Nanobody design against an XRE family transcriptional regulator

A helical proline, surrounded by aromatic side chains of the starting nanobody, is the most distinctive residue of this site on an XRE family transcriptional regulator from Paenibacillaceae. Every structure and binding effect described here is a computed prediction, not a measurement.

The target sequence, possibly one domain of the protein, is: MAKRRFVTNIQEVRKERGMTQQEVGQGFRKPVDITMISRWERGVVRPTATNLLELARVLKINPAKLHFVEDRQDSL

The starting nanobody, 118 residues long, is: QVQLQESGGGLVQPGGSLRLSCIASGRTSSIELMGWFRQVPGKERTFVSGIVLDDGDTYYVNSVKGRFTISRDRAKNTVYLQMNSLKPEDTAVYYCAAYDSSRGLWYWGQGTQVTVSS

Computed backbone of the complex, before any changes:
């Protein structure tokens, strides 16, 4: 099965906030490991709706401004 | 693809209550989350409340906790926002929002005005 990739701005937003991946993960009400933050930032896996809202809260950004869109490079 | 229809906005005195409704139609099978954002003129749209449709988990911005309650009716693809103890700072256009997790996209209603004024 072909592995999906997502284009996301999560890393850009985190860096604009001056936060490390560890700081982001520790800000979740149920802390998230740095490995999962890295997977989201690299677009390997899409966050659940719950984790999207937590990312937005921790990153202090409107959740609708966090993009996680399928990368269809082969279709371009 | 997904249409959202809000209702229930209006003019109310401070301390009053309003109940907003939003019904989703169209291709709703991959909508994971529904909720409400609000916008004051000249400012960006901000998150108010959301509910995960499958398990009913709710989320609120701190400024509305204890005053607003989000709920859902899964059979009708409808979410509600019960707004109690309204304050002038709650005055805004309220937008229903739906998140399609399979596409990573947000859908928006046209907005309903809520005005809290003495």
């Amino acid at each position: 099965m072909a592995k999906r990739r997502f284009v996301t701005n999560i890393q850009e937003v985190r860096k604009e906030r001056g936060m490390t991946q560890q700081e982001v993960g520790q800000g979740f009400r149920k802390p998230v490991d740095i490995t999962m933050i890295s997977r989201w930032e690299r677009g390997v896996v899409r966050p659940t709706a719950t984790n999207l809202l937590e990312l937005a809260r921790v990153l202090k950004i409107n959740p609708a401004k966090l993009h996680f869109v399928e990368d269809r490079q082969d279709s371009l | 693809q997904v249409q959202l229809q809000e209702s229930g906005g209006g003019l109310v005195q401070p301390g009053g209550s309003l109940r907003l409704s939003c019904i989703a139609s169209g291709r709703t099978s991959s909508i994971e989350l529904m909720g409400w954002f609000r916008q004051v003129p000249g400012k960006e749209r901000t998150f108010v409340s959301g509910i995960v449709l499958d398990d009913g988990d709710t989320y609120y911005v701190n400024s509305v906790k204890g005053r607003f309650t989000i709920s859902r009716d899964r059979a009708k693809n409808t979410v509600y926002l019960q707004m109690n103890s309204l304050k002038p700072e709650d005055t805004a256009v309220y937008y229903c929002a739906a998140y399609d997790s399979s596409r990573g996209l947000w859908y928006w209603g046209q907005g309903t005005q809520v005005t809290v004024s003495s």

Numbering runs sequentially along each chain and follows no antibody scheme. The proline is the target's Pro63, met by binder Phe37, Phe47 and Trp106. Beside it lies a target helical face carrying Ala49, Leu52 and Leu53, which the binder covers with Glu32, Leu33, Phe47, Tyr59 and Tyr99. Each candidate is made from the current lead, initially the starting nanobody, and compared with it.

1. One would expect the Ser102Arg variant to bind the target about as tightly as the current lead. This CDR3 serine has no stable contact, whereas the arginine hydrogen-bonds to target Arg46 through its backbone, and binder Tyr59 picks up target Glu54. A backbone bond needs no particular side chain, which may be why arginine adds nothing. The change is not kept.

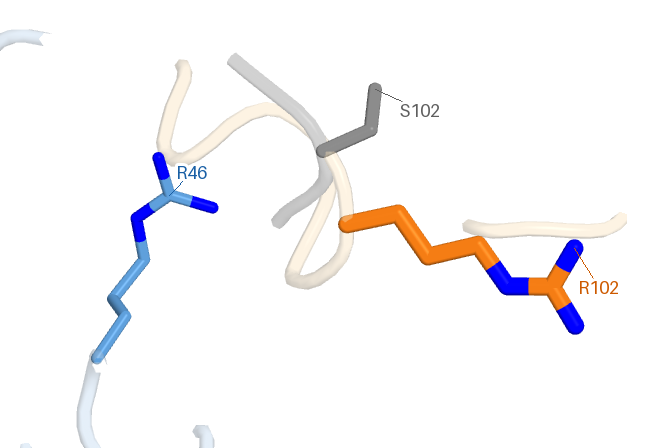
Ser102Arg near target Arg46, with the old side chain in gray, the new one in orange and target residues in blue. Throughout, dashed lines are the polar contacts of just the one model drawn; the text goes by what most predictions agree on, which may be fewer bonds.

2. For binding to the target, Asp55Leu is predicted to be inconsequential. Neither aspartate nor leucine at this CDR2 position holds a lasting contact, so the new hydrophobic side chain apparently has nothing to bury itself against. Asp55 stays.

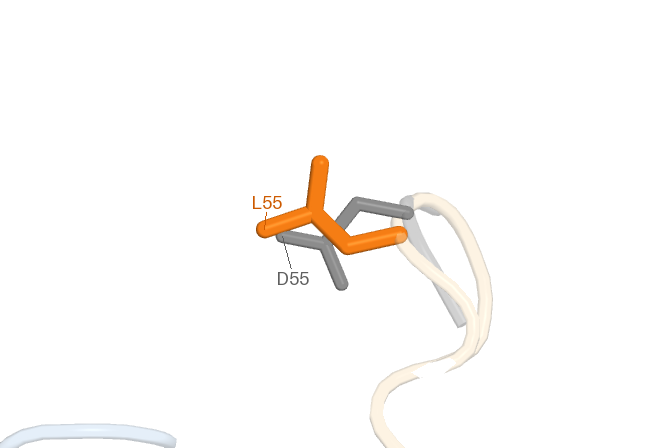
Asp55Leu, with no target residue near enough to be drawn.

3. It seems from the modelling that Gly104Ser leaves binding essentially unchanged. The CDR3 glycine only grazes target Phe68, while serine rests against that ring, and binder Tyr59 again reaches target Glu54. Serine probably buries too little surface to matter, and it is not adopted.

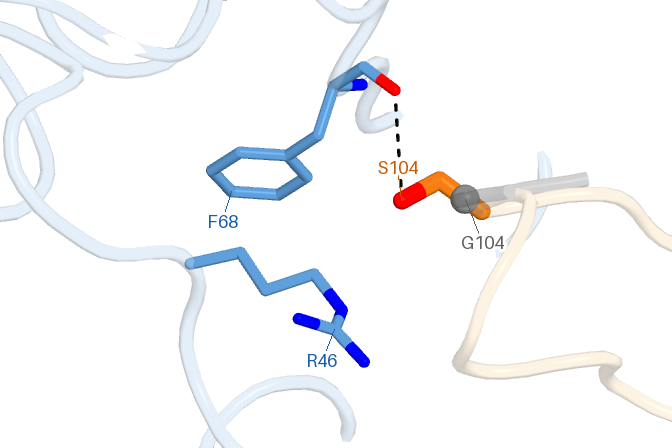
Gly104Ser beside target Arg46 and Phe68.

4. The Leu33Tyr/Tyr99Ile variant is predicted to bind far less tightly than the current lead. In the lead, Leu33 of CDR1 lies against target Ala49 and Leu53, and Tyr99 of CDR3 against Ala49 and Leu52. The variant cannot be placed reliably on the target. Crowding at 33 or loss of the ring at 99 could be responsible, and both changes are dropped.

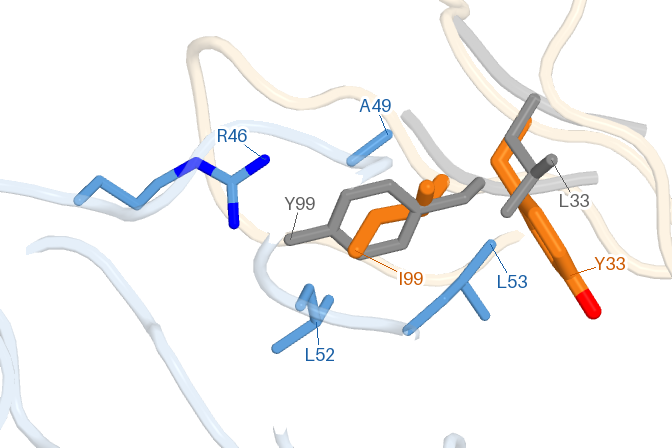
Leu33Tyr/Tyr99Ile with target Arg46, Ala49, Leu52 and Leu53.

5. In this binder, Tyr59Val reduces predicted binding. The CDR2 tyrosine covers target Leu53, whereas valine loses that contact and merely brushes Arg29, Glu54 and Arg57. Binder Val52 settles against target Thr50 without making up the difference. Valine appears too short to cover this part of the helix, so the lead stands.

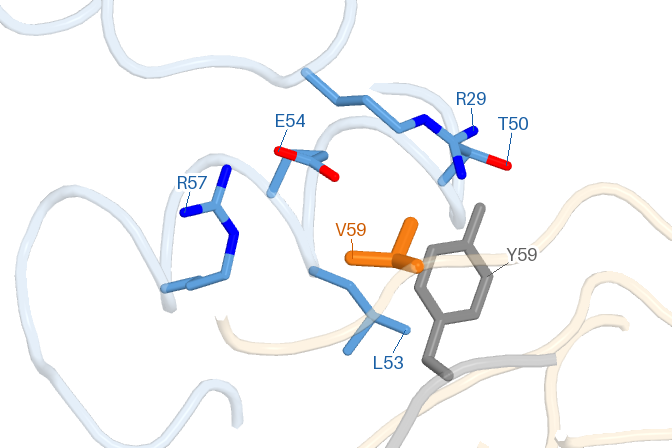
Tyr59Val facing target Arg29, Thr50, Leu53, Glu54 and Arg57.

6. One would expect the Gly104Lys variant to bind much more weakly than the current lead. Glycine sits lightly against target Phe68, and with lysine no dependable binding arrangement emerges. A positive charge may be unwelcome close to target Arg46 and the rings of Phe6 and Phe68, even with Glu70 nearby. The change is discarded.

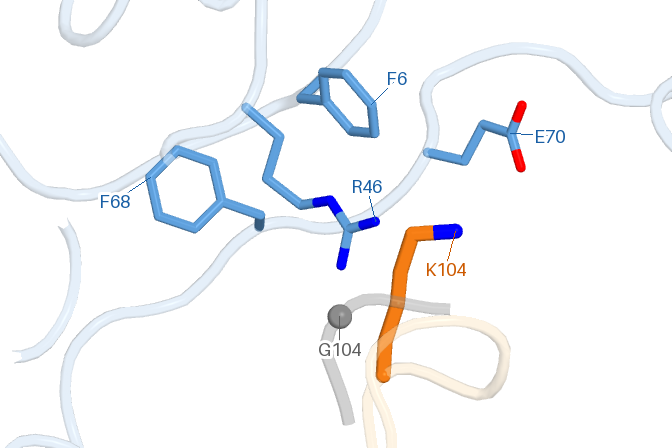
Gly104Lys among target Phe6, Arg46, Phe68 and Glu70.

7. For predicted binding, Tyr59Arg/Trp106Tyr is harmful. Arg59 keeps the contact with target Leu53 and forms a salt bridge with Glu54, but it also presses against the like-charged Arg29. In CDR3, Tyr106 meets target Pro63 and Ala64 as the tryptophan does. Binder Val52 gains contact with target Ala49 as Leu33 loses it. Charge repulsion or the smaller ring could explain the decline, and neither change is kept.

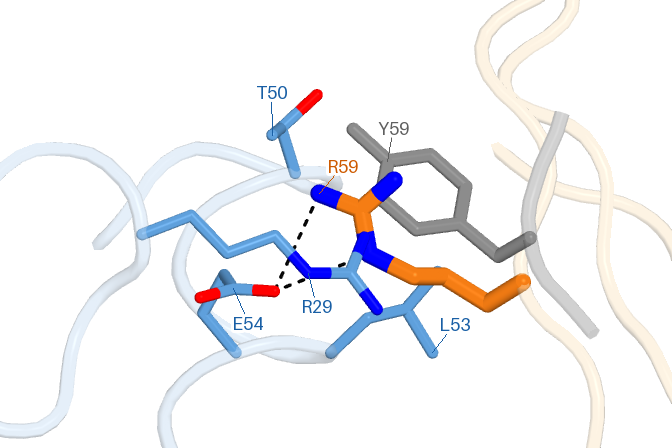
Tyr59Arg with target Arg29, Thr50, Leu53 and Glu54.

8. Gly104Ser/Trp106Tyr, when placed in the current lead, seems unfavorable to modelled binding. Ser104 lies against target Phe68 and hydrogen-bonds to its backbone, while Tyr106 retains Pro63 and Ala64. Binder Tyr59 gains target Glu54, and Leu33 leaves Ala49. Since Gly104Ser alone is neutral, Trp106Tyr is the likelier cause, perhaps because tyrosine covers the same residues less fully. The pair is set aside.

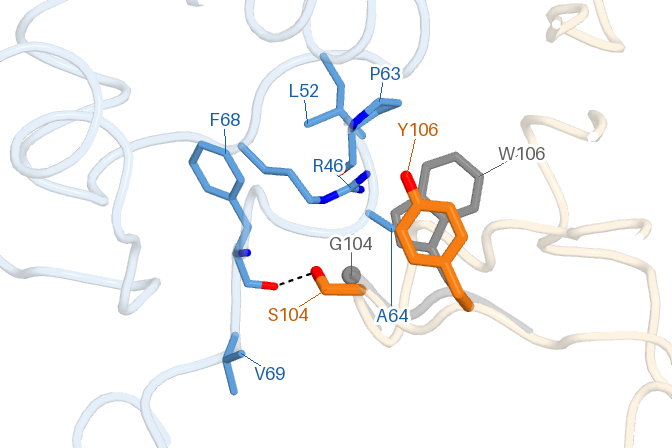
Gly104Ser/Trp106Tyr with target Arg46, Leu52, Pro63, Ala64, Phe68 and Val69.

9. The Glu32Val/Trp106Phe variant is computed to bind less tightly than the current lead. Glu32 in CDR1 touches target Ala49 and hydrogen-bonds to its backbone, and Trp106 covers Pro63 and Ala64. Valine has no polar side chain, and phenylalanine is smaller than tryptophan, but the variant's position is too uncertain to show which matters. Neither goes forward.

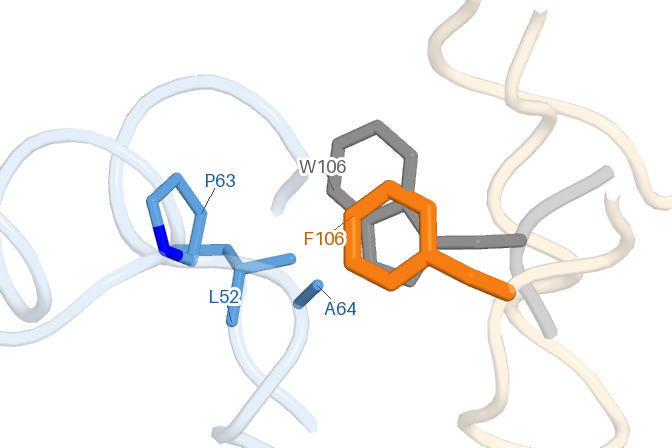
Trp106Phe near target Leu52, Pro63 and Ala64.

10. In this binder, Val52Ile/Tyr59Trp boosts predicted binding. Both changes lie in CDR2. Val52 only skims target Thr50, whereas isoleucine sits against Ala49. Trp59 extends the tyrosine's contact with Leu53 to Arg29 and Glu54. A broad, uncharged ring plausibly suits a leucine flanked by opposite charges, although the gain cannot be divided between the changes. This candidate becomes the current lead.

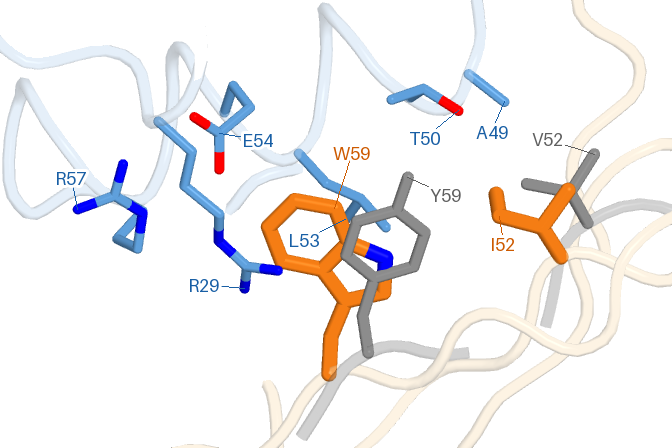
Val52Ile/Tyr59Trp with target Arg29, Ala49, Thr50, Leu53, Glu54 and Arg57.

11. One would expect the Leu33Phe/Gly104Arg variant to bind far more weakly than the current lead. There, Leu33 contacts target Ala49 and Leu53, and Gly104 just reaches Arg46. The variant yields no trustworthy placement. It combines a ring at 33, as in candidate 4, with a positive charge at 104, as in candidate 6, so either could be at fault. Both are dropped.

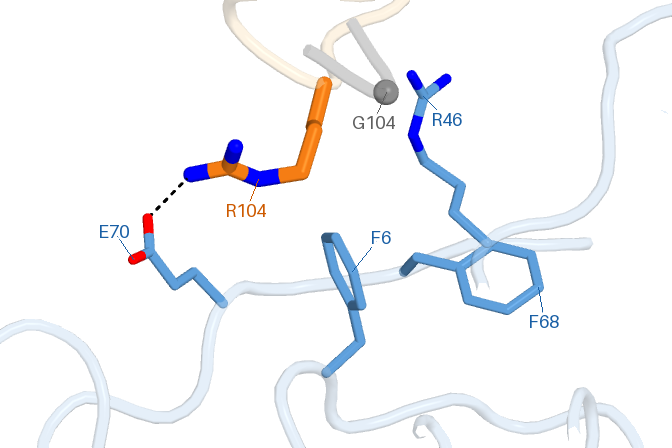
Gly104Arg among target Phe6, Arg46, Phe68 and Glu70.

12. For binding to the target, Ile52Arg is predicted to be harmful. Arginine gives up the isoleucine's contact with target Ala49 to lie against Thr50 and hydrogen-bond to it. Binder Trp59 trades packing on target Glu54 for a hydrogen bond, Thr58 bonds to Arg29 through its backbone, and Trp106 reaches Leu52. The added bonds may not repay the cost of putting a charge on a largely nonpolar face. Ile52 stays.

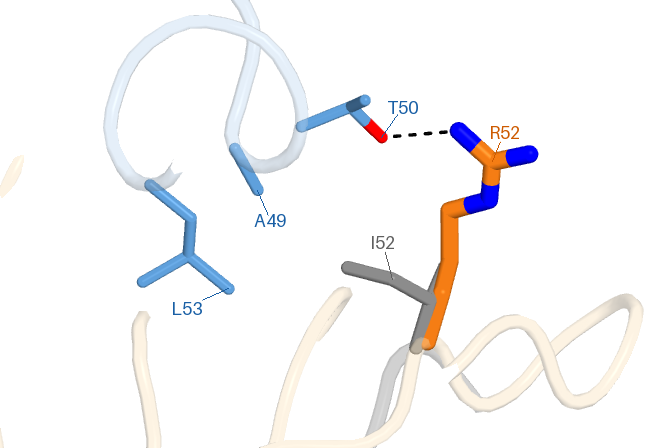
Ile52Arg against target Ala49, Thr50 and Leu53.

13. It seems that Arg103Asn is inconsequential for computed binding. The CDR3 arginine hardly meets target Arg46, while asparagine hydrogen-bonds to it through the backbone. Binder Trp59 again exchanges packing on target Glu54 for a hydrogen bond. The side chain at 103 apparently contributes little, and the lead is unchanged.

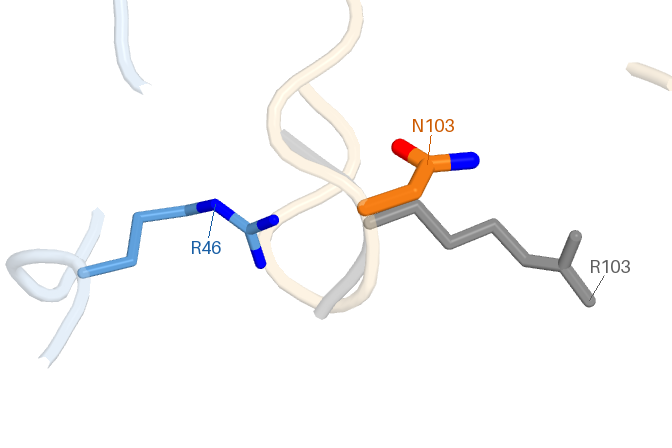
Arg103Asn beside target Arg46.

14. The Gly104Phe variant is predicted to bind more tightly than the current lead. Where glycine offers only a glancing contact with target Arg46, phenylalanine nestles among Phe6, Arg46, Phe68 and Glu70, though binder Glu32 loses its packing on Ala49. The ring probably fills a partly aromatic patch, which suggests that charge or shape, more than bulk, is the trouble with lysine here. The change is carried forward.

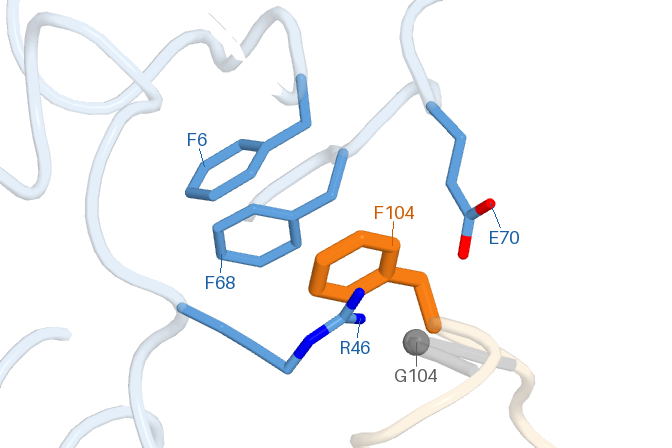
Gly104Phe among target Phe6, Arg46, Phe68 and Glu70.

15. In this binder, Tyr99Phe does not appreciably alter predicted binding. Tyrosine now contacts target Leu52, and phenylalanine adds Ala49. Binder Glu32 regains Ala49, Phe104 gains target Pro47 and Leu52 but loses Phe6, and Ser101 loses its backbone bond to Arg46. These shifts may cancel, and the hydroxyl looks dispensable. Tyr99 remains.

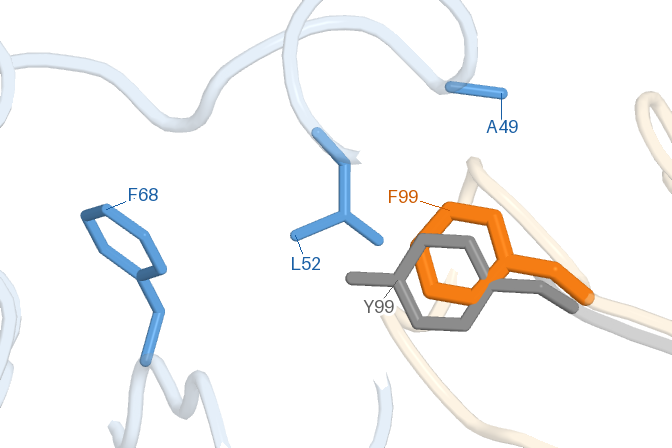
Tyr99Phe with target Ala49, Leu52 and Phe68.

16. One would expect the Asp57Glu/Trp106Tyr variant to bind more weakly than the current lead. Position 57 in CDR2 forms a salt bridge with target Arg29 with either acid. Trp106 spans target Leu52, Pro63 and Ala64, but tyrosine packs only against Ala64 and hydrogen-bonds to the Pro63 backbone. Binder Phe37 loses target Asn62 and Trp108 loses Ala64, while Glu32 regains Ala49. The lost packing points toward Trp106Tyr without proving it responsible. Neither change is kept.

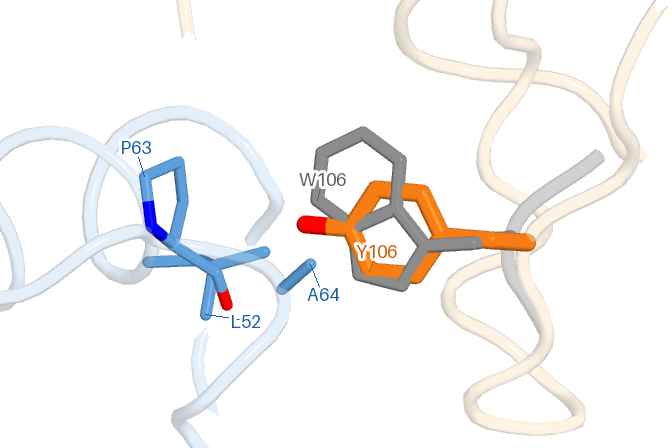
Trp106Tyr near target Leu52, Pro63 and Ala64.

17. For binding to the target, Leu33Ala is predicted to be beneficial. Leucine lies against target Ala49 and Leu53, and alanine only grazes Ala49. Its neighbors gain, however: binder Glu32 meets Ala49, Ile52 reaches Thr50 and Trp59 reaches Arg57. A smaller side chain may let CDR1 and CDR2 settle closer to the helix, consistent with the poor showing of both candidates with a ring at 33. This becomes the current lead.

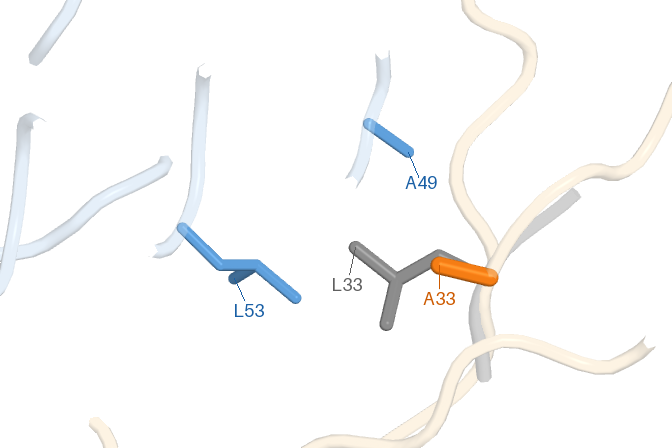
Leu33Ala facing target Ala49 and Leu53.

18. Ser102Asn, when placed in the current lead, seems to make no difference to modelled binding. Serine now has a backbone hydrogen bond to target Arg46, and asparagine keeps it. As with arginine here, the side chain appears to matter little. The change is not adopted.

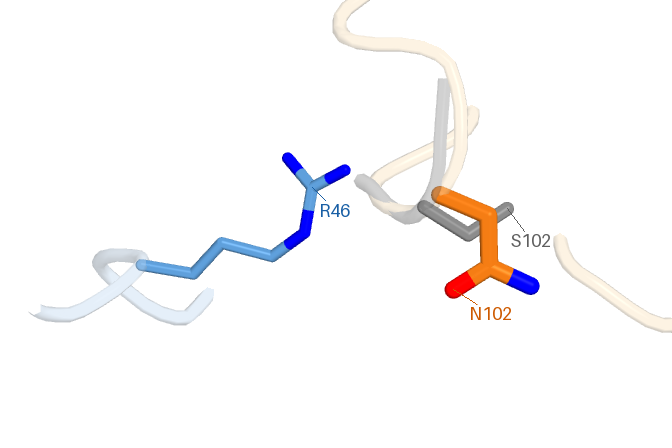
Ser102Asn beside target Arg46.

19. The Glu32Gln variant is predicted to bind about as tightly as the current lead. Both side chains touch target Ala49 and hydrogen-bond to its backbone, so the negative charge seems unnecessary. Glu32 stays.

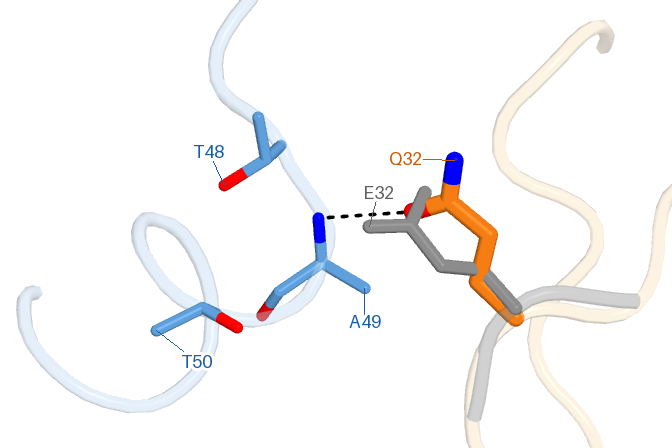
Glu32Gln with target Thr48, Ala49 and Thr50.

The best design overall is candidate 17, which carries Leu33Ala/Val52Ile/Tyr59Trp/Gly104Phe. It has a confidently modelled interface and is predicted to bind far better than the starting nanobody.

Its sequence is: QVQLQESGGGLVQPGGSLRLSCIASGRTSSIEAMGWFRQVPGKERTFVSGIILDDGDTWYVNSVKGRFTISRDRAKNTVYLQMNSLKPEDTAVYYCAAYDSSRFLWYWGQGTQVTVSS

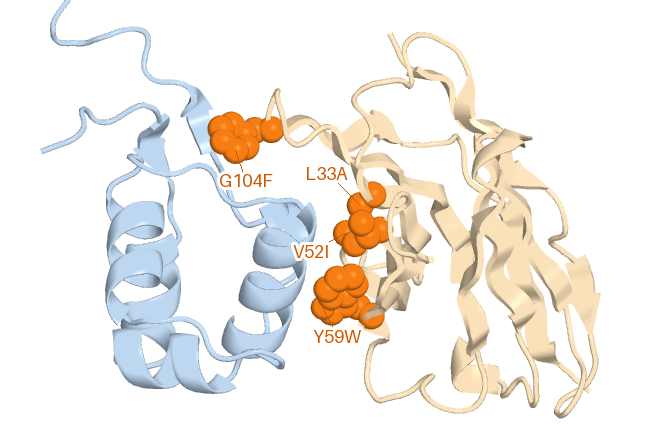
The final complex, with the target in pale blue, the binder in pale orange and side chains that differ from the start as orange spheres.

The predictions favor broad, uncharged side chains at the main patches of this target. Binder Trp59 spans target Leu53 and its charged neighbors, supported by Ile52 against Ala49 and Thr50. Phe104 fills the patch formed by target Phe6, Arg46, Phe68 and Glu70. Trp106 covers target Leu52, Pro63 and Ala64, and every candidate replacing it fares worse, though always with a second change. Position 99 accepts tyrosine or phenylalanine, while position 33 does best with a small side chain.

Around these, the models retain Glu32 or glutamine at the target's Ala49 backbone and an acid at 57 opposite target Arg29. Binder residues 101 and 102 hold target Arg46 through their backbones, and the side chains tried at 55, 102 and 103 make little difference. The framework also takes part, although it is never varied: Phe37, Phe47 and Trp108 pack around target Pro63 and Ala64, Glu44 pairs with Lys65, and the Arg45 backbone bonds to Asn62.

The predictions argue against lysine at 104, arginine at 52 and a short side chain at 59. On the weaker evidence of paired changes, they also disfavor arginine at 59 or 104, rings at 33 and smaller rings at 106. A new hydrogen bond or salt bridge is not enough to signal a gain here, since the favored designs are those with closer, wider packing.